The target was the beta-lactamase-inhibitor-like PepSY-like domain-containing protein from Bacteroidales.

Target sequence: MPAPISEFVSRYFPEQDVTEFGSTDDGYLVRLRNSAAITFNNNYYWLSINGYGGTLPQMLLFDEFPPALYEHLQAMEELNNVYAVSRDHRSYFVRLLDSDISYDIATGDITRKN

Starting nanobody: QVQLQESGGGLVQPGGSLRLSCAASGRTFSIFEMGWFRQAPGKGREFVASITNNGAYIDYTDSVKGRFTISRDNAKNTMYLQMNNLKPEDTATYYCARLLWGFFSGEHYKVDHWGQGTQVTVSS

Backbone model:
């Protein structure tokens, strides 16, 4: 398993063991003992993080989310309700308990969908 | 390199049932979330159902809830879609897909690899 991926898992999921690691068509997939899954591109940047019934770690949200998105979630008191996130070159997509939001990187626009 | 092959499509009357299968090659089937998508003529592909690698989480698009059941057998590298009470609007080419991540209410997903497709036709 590439060192950048190991370091990411150790940083944000220090109490979890990697149970599965594999190649995808466009990068890598890591699965943790708690069922969480993380995908990476070939340059080791994460593309998706899914808790699969668990919430995402607070340090991950603070470090990896754009500041405006983080502050929005904080203002709405949703930081403890983040279950999954994915991103591409344009947007972040966040799964909350009862809704989803998208965040446009270029404009800062946030759209909520219940 | 993975290959996905659907089977079980066909012609059926409204109210009928079909069971689709998706056979996957390779040894990594058990680590991936899998999904079913469909495409009617002249339309884009749409999400139908998804299932996590261990089967613990399952999602369906609203129009198939209660009628379709997704399942998987990791020992056989196979995913299934049981389709009951079929309607003409279910007519489409059905594709299995290996997902990198699947769903935010069925509207957002990332497909890693597509199958070849199998035709389902529901006609009176």
């Amino acid at each position: 398993m590439p060192a950048p991926i190991s370091e990411f898992v150790s940083r944000y999921f220090p109490e979890q063991d990697v149970t599965e690691f594999g190649s995808t068509d466009d990068g890598y997939l890591v699965r943790l003992r708690n069922s969480a899954a993380i995908t990476f591109n070939n340059n080791y940047y994460w593309l998706s993080i899914n808790g699969y019934g668990g919430t995402l770690p607070q340090m991950l949200l603070f470090d990896e989310f754009p500041p405006a998105l983080y502050e929005h979630l904080q203002a709405m008191e949703e930081l403890n309700n983040v279950y999954a996130v994915s991103r591409d070159h344009r947007s972040y997509f966040v799964r909350l308990l009862d809704s989803d939001i998208s965040y446009d990187i270029a404009t800062g626009d946030i759209t909520r969908k219940n | 390199q993975v290959q996905l092959q659907e089977s079980g499509g066909g012609l059926v009357q409204p109210g009928g049932s079909l069971r689709l299968s998706c056979a996957a090659s390779g040894r990594t089937f058990s680590i991936f979330e899998m999904g079913w998508f469909r495409q009617a003529p002249g339309k884009g592909r749409e999400f139908v159902a998804s299932i996590t690698n261990n089967g613990a989480y399952i999602d369906y698009t609203d129009s198939v809830k209660g009628r379709f059941t997704i399942s998987r057998d990791n020992a056989k590298n196979t995913m299934y879609l049981q389709m009951n009470n079929l309607k003409p609007e279910d007519t489409a080419t059905y594709y299995c897909a290996r997902l990198l991540w699947g769903f935010f209410s069925g509207e957002h997903y990332k497909v890693d690899h597509w199958g070849q497709g199998t035709q389902v036709t529901v006609s009176s």

Every verdict on binding here is a prediction, scored from an interface that was itself modelled rather than measured.

The first step changed the binder's phenylalanine 104 to glutamate, in CDR3 (numbering is sequential along each chain). The starting design had no reliable pose, so its contacts were unknown. The swap was predicted to be deleterious. The variant could not be placed either, leaving the reason open.

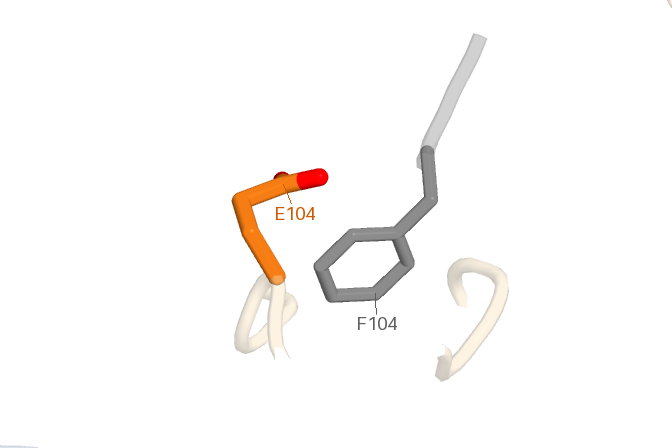
Phenylalanine 104 to glutamate, overlaid with the old side chain gray and the new orange; target residues, otherwise blue, are too distant to appear. Here and below, any dashes link polar atoms that lie close in one sampled model; some don't hold up in repeat predictions, and the text doesn't count them.

Again from the start came phenylalanine 104 to methionine. This was predicted to be neutral. A flexible hydrophobic chain left the pose as uncertain as the ring had.

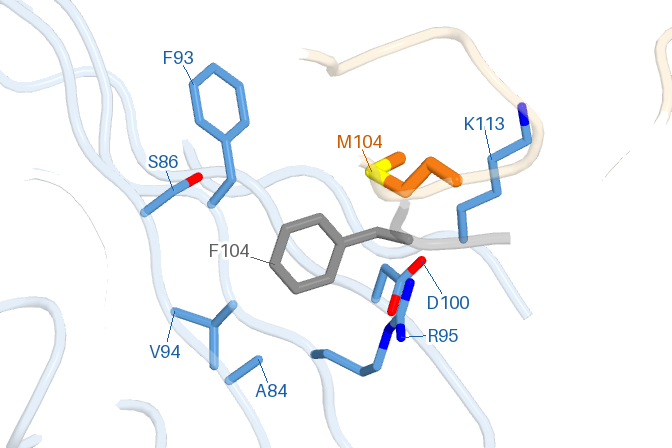
Phenylalanine 104 to methionine, with target residues including Phe93, Arg95 and Asp100.

Next was histidine 113 to threonine, at another CDR3 position with no known partner. By the score it was level with the start, and still no dependable pose emerged.

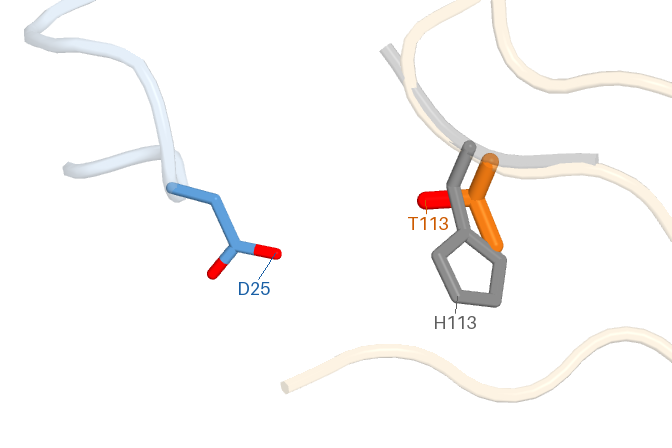
Histidine 113 to threonine, with the target's Asp25.

Next door, and equally unplaced, came aspartate 112 to asparagine. The result was inferior by the score. The charge may have mattered, but there was no trustworthy pose to show how.

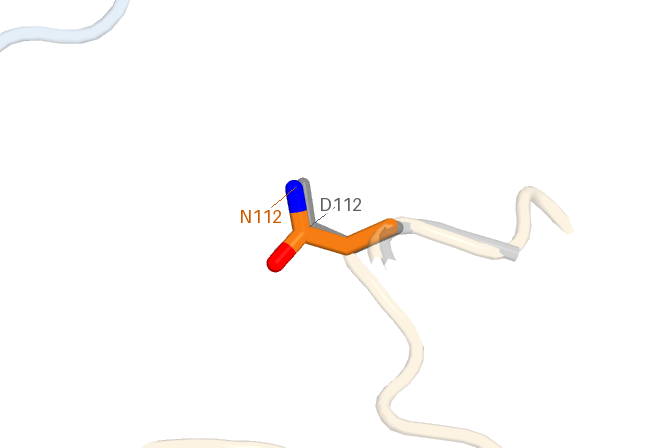
Aspartate 112 to asparagine, overlaid, with no target residue in range.

In CDR2, tyrosine 57 to phenylalanine removed a hydroxyl whose surroundings were unknown. The prediction was neutral, so the start remained the incumbent, the best design so far. This variant did have a pose, with Phe57 against the target's Tyr52 and Gly53.

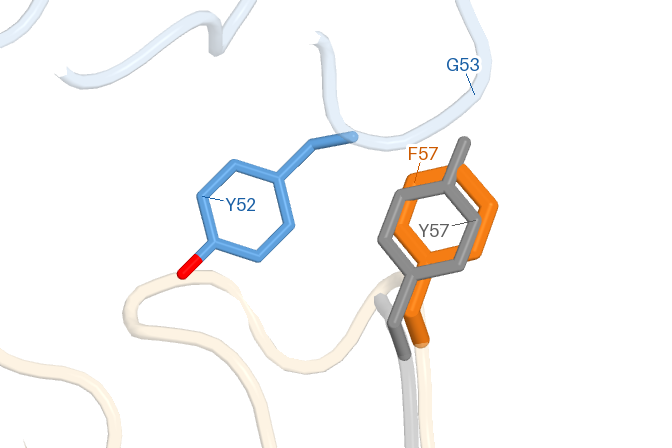
Tyrosine 57 to phenylalanine, with the target's Tyr52 and Gly53.

Then phenylalanine 104 to glycine removed that unplaced side chain altogether. The swap was predicted to be beneficial, and the variant became the incumbent. It had a defined pose, in which Gly104 only grazed the target's Arg95. The gain probably came from shedding bulk or freeing the backbone, allowing the rest of CDR3 to settle.

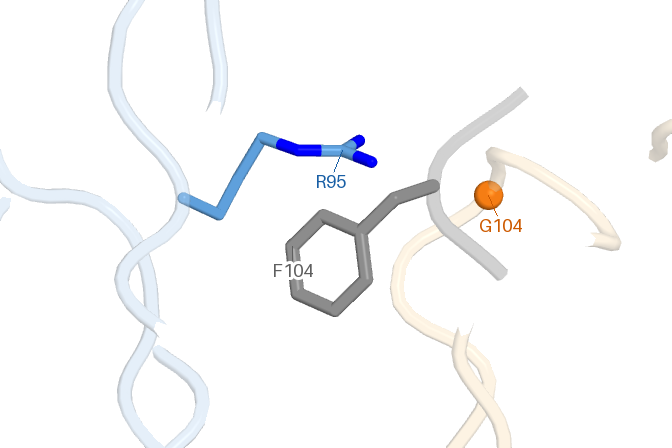
Phenylalanine 104 to glycine, overlaid, with the target's Arg95.

On this background, tyrosine 57 to phenylalanine came up again, with Tyr57 now resting against the target's Tyr52. This time it was inferior by the score, and the pose became uncertain. The contacts showed no role for the hydroxyl, but the same swap can evidently fare differently as the design around it changes.

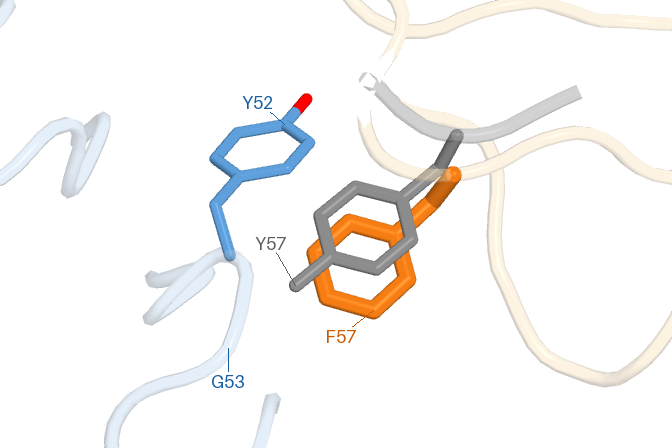
Tyrosine 57 to phenylalanine, beside the target's Tyr52 and Gly53.

Leucine 100 to alanine shortened a CDR3 side chain that lay against the target's Thr24 and Thr39. It was predicted to be strongly deleterious. No reliable pose survived, probably because a lone methyl could not cover the two threonines as leucine had.

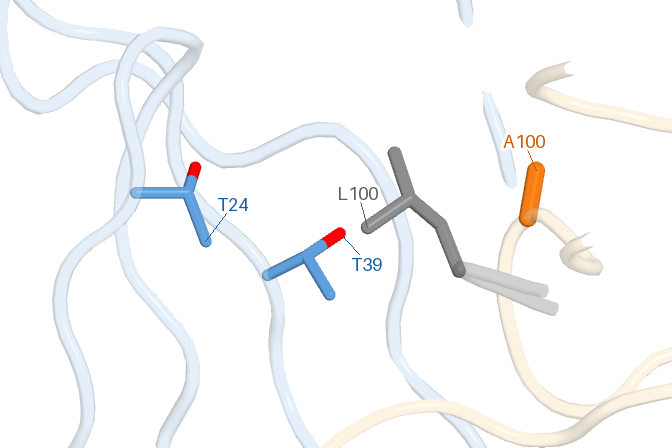
Leucine 100 to alanine, with the target's Thr24 and Thr39.

Histidine 108 to arginine replaced a CDR3 ring that hydrogen-bonded to the target's Ser86 and leaned on its Phe93. By the score, the variant was inferior. Its placement was doubtful; a compact polar ring may serve both partners better than a long charged chain.

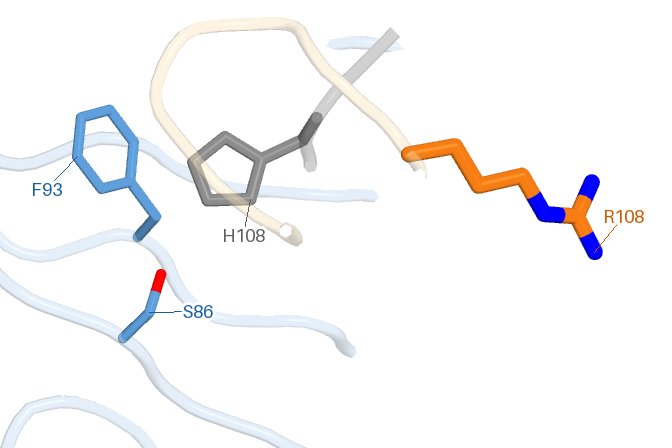
Histidine 108 to arginine, with the target's Ser86 and Phe93.

In CDR1 came isoleucine 31 to aspartate. Ile31 touched the target's Glu20 and Leu29, and its backbone hydrogen-bonded to the target's Arg31. The swap was far inferior by the score, and the pose lost definition. An acid would plausibly repel Glu20 while offering Leu29 little hydrophobic surface.

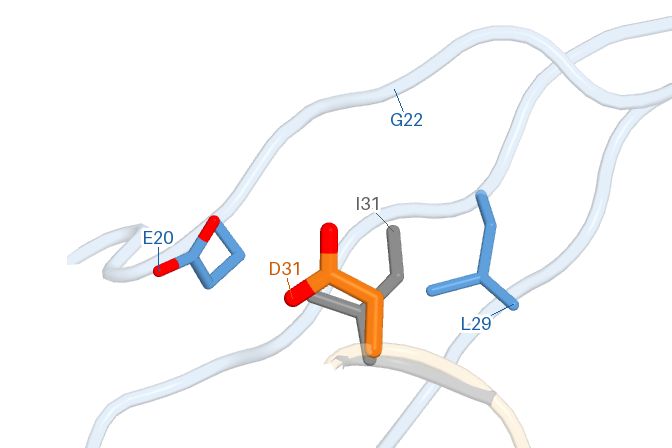
Isoleucine 31 to aspartate, laid on the earlier pose, with the target's Glu20, Gly22 and Leu29.

Isoleucine 31 to arginine put the opposite charge among the same neighbours. It too was predicted to be strongly deleterious, with no dependable pose. Arginine might have paired with the target's Glu20, so the result suggested that fit mattered more here than complementary charge.

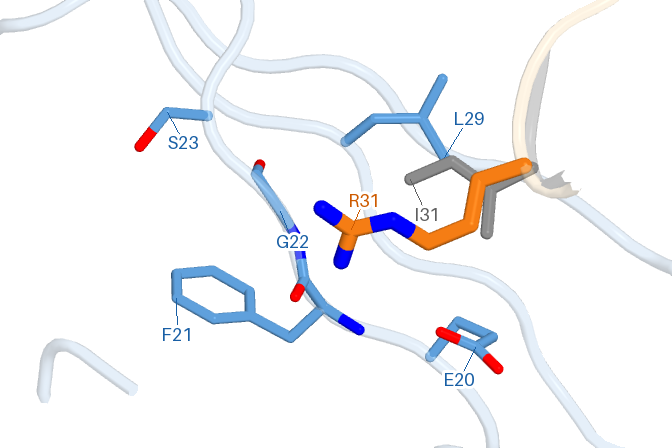
Isoleucine 31 to arginine, laid on the earlier pose, with target residues including Glu20 and Leu29.

Glycine 102 to valine added a branched side chain where CDR3 made no lasting target contact. The variant was far superior by the score and became the incumbent. Val102 only brushed the target's Asn50. Elsewhere, the binder's Glu107 gained a salt bridge to the target's Arg95, while two hydrogen bonds disappeared: binder Asn53 to target Arg31, and the backbone of binder Phe103 to Arg95. Valine restricts the backbone, so it may have steadied a useful loop shape.

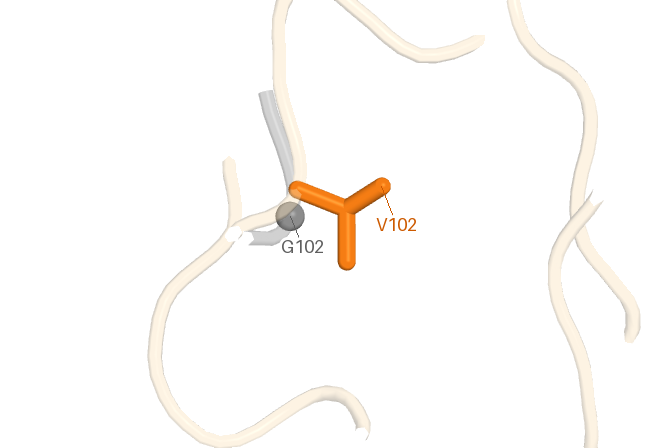
Glycine 102 to valine, with no target residue near enough to draw.

With Val102 in place, glycine 104 to phenylalanine restored the original ring where glycine skimmed the target's Arg95. The prediction was strongly deleterious. Phe104 met the target's Asp100, and the binder's Glu107 switched its salt bridge from Arg95 to the target's Lys113. The bulk seemed to have redirected the loop.

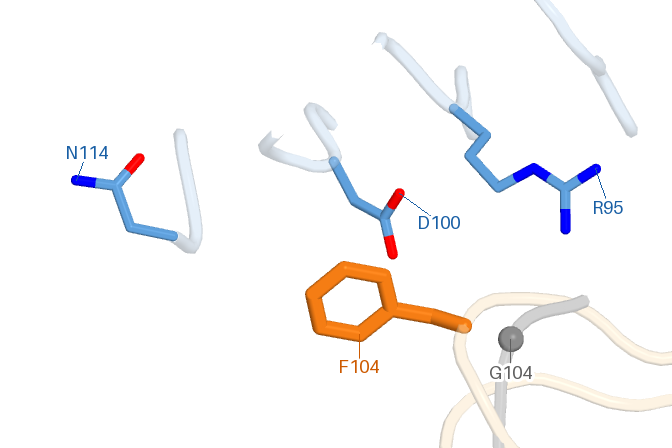
Glycine 104 to phenylalanine, with the target's Arg95, Asp100 and Asn114.

Isoleucine 31 to leucine moved a branch in a side chain that now lay against the target's Glu20 and Gly22. This was far inferior by the score. Leu31 kept Glu20 and the backbone bond to the target's Arg31, but touched Leu29 instead of Gly22, and the binder's Glu107 lost its bridge. Those shifts hardly explained so large a drop, though all three replacements pointed to a preference for isoleucine's particular shape.

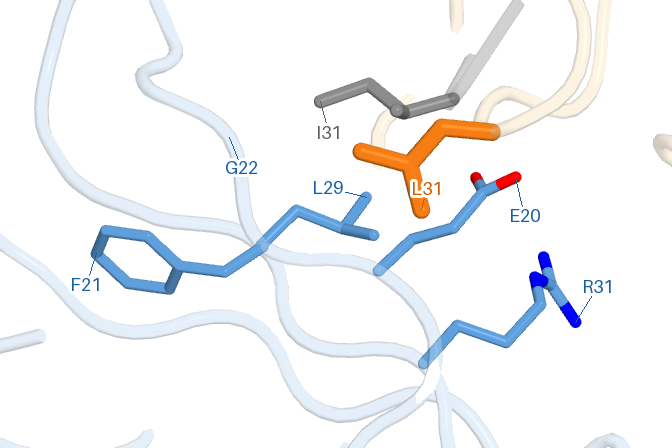
Isoleucine 31 to leucine, with target residues including Glu20, Gly22, Leu29 and Arg31.

Tyrosine 57 to arginine replaced a ring that pressed against the target's Tyr52 and hydrogen-bonded to its backbone. The swap was predicted to be beneficial, and Arg57 joined Val102 and Gly104 in the incumbent. Arg57 found no steady partner. The binder's Thr52 also lost touch with Tyr52 and its Glu107 lost the bridge to the target's Arg95, while its His113 came against the target's Asp25. With so much given up, the contacts did not readily explain the gain.

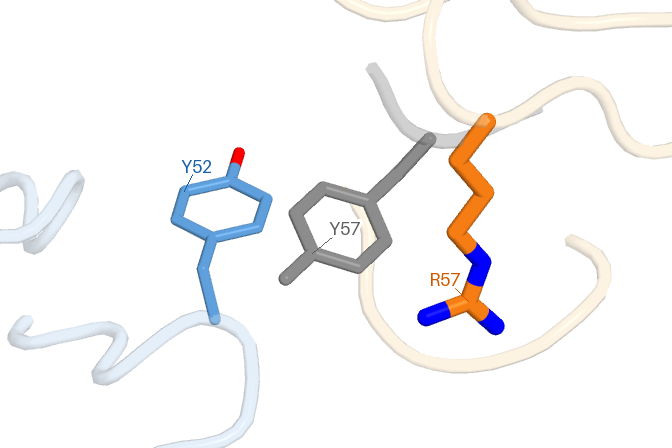
Tyrosine 57 to arginine, with the target's Tyr52.

Glycine 104 to phenylalanine was then repeated on this incumbent, where glycine still just reached the target's Arg95. It came out inferior by the score. In a different pose, Phe104 touched the target's Phe93, Asp100, Ile101, Ser102 and Lys113, with a backbone hydrogen bond to Asp100. Rich contacts at one residue apparently did not repay the rearrangement.

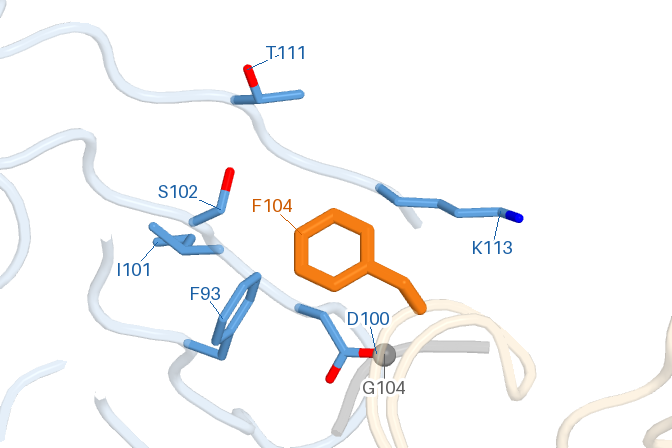
Glycine 104 to phenylalanine, overlaid, with target residues including Phe93, Asp100 and Lys113.

Serine 105 to proline constrained a CDR3 position with no persistent target partner. It was predicted to be neutral and was not kept. Pro105 made no steady contact either, though the binder's Ile31 regained the target's Gly22. The binder's Glu107 recovered its bridge to Arg95 but also approached the target's Asp100, so attraction and repulsion may have cancelled.

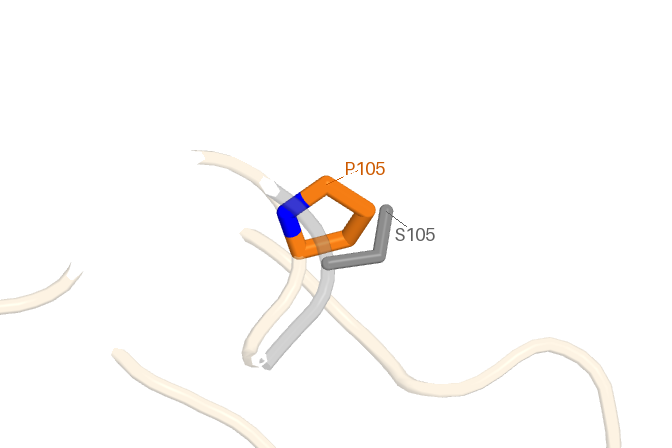
Serine 105 to proline, with no target residue close enough to show.

Asparagine 53 to glutamine lengthened a CDR2 amide that rested on the target's Arg31. The score was essentially unchanged, and the incumbent stayed. Gln53 kept the contact and added a hydrogen bond to Arg31, perhaps offset by the cost of ordering a longer side chain.

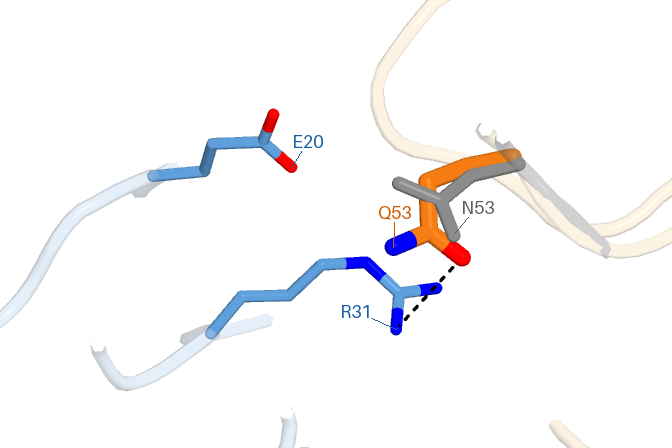
Asparagine 53 to glutamine, with the target's Glu20 and Arg31.

Glycine 104 to valine put a branched residue at the glancing contact with the target's Arg95. It was predicted to be strongly deleterious. The pose shifted, with Val104 touching the target's Asp100 and Lys113 and making a backbone hydrogen bond to Asp100. The binder's Ile31 gained packing against the target's Arg31, and its Glu107 bridged to Lys113. However, binder Arg98 lost its salt bridge to target Asp25, and binder Trp101 and Phe103 left target Leu47 and Asn50, respectively. A side chain at 104 again seemed to draw the loop away from a better arrangement.

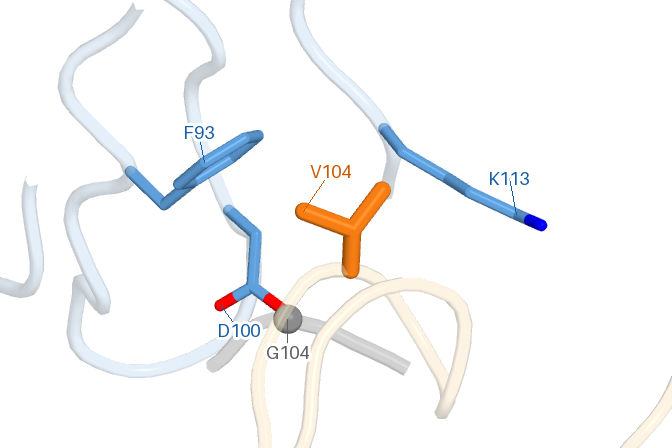
Glycine 104 to valine, overlaid, with the target's Phe93, Asp100 and Lys113.

The best design overall carried phenylalanine 104 to glycine, glycine 102 to valine and tyrosine 57 to arginine. It was far superior to the start by the score, with an interface predicted at moderate confidence.

Final sequence: QVQLQESGGGLVQPGGSLRLSCAASGRTFSIFEMGWFRQAPGKGREFVASITNNGARIDYTDSVKGRFTISRDNAKNTMYLQMNNLKPEDTATYYCARLLWVFGSGEHYKVDHWGQGTQVTVSS

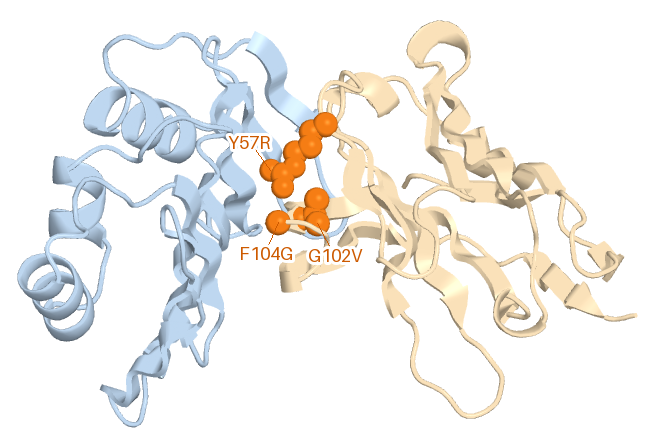
The final complex, with the target pale blue, the binder pale orange and the changed side chains as orange spheres.

So what did this target want? The predictions favored a CDR3 that laid hydrophobic and aromatic side chains across its strands. The binder's Leu100 covered the target's Thr24 and Thr39; its Trp101 covered Leu47, Ser48 and Ser86; and its Phe103 covered Asn50, Ala84, Val85, Ser86 and Phe93. Its His108 supplied a polar ring for Ser86 and Phe93. In CDR1, isoleucine was preferred at 31, against the target's Glu20 and Leu29, with the binder's Phe32 alongside.

Polar residues completed the modelled interface. The target's Asp25 took a salt bridge from the binder's Arg98, a hydrogen bond from His113 and, through its backbone, another from Asp112, despite the like charges. The binder's Glu33 hydrogen-bonded to the target's Tyr52, and its Asn53 rested on Arg31. Binder positions 32, 33, 98, 101 and 103 were never varied, so their importance was inferred from contacts alone.

The predictions also favored valine at 102, glycine at 104 and arginine at 57, all with little or no target contact, the first two probably through loop shape. They argued against bulk or an acid at 104, a charge or even leucine at 31, trimming Leu100, and arginine at 108. Nor did they reward new contacts that came at the expense of the established pose.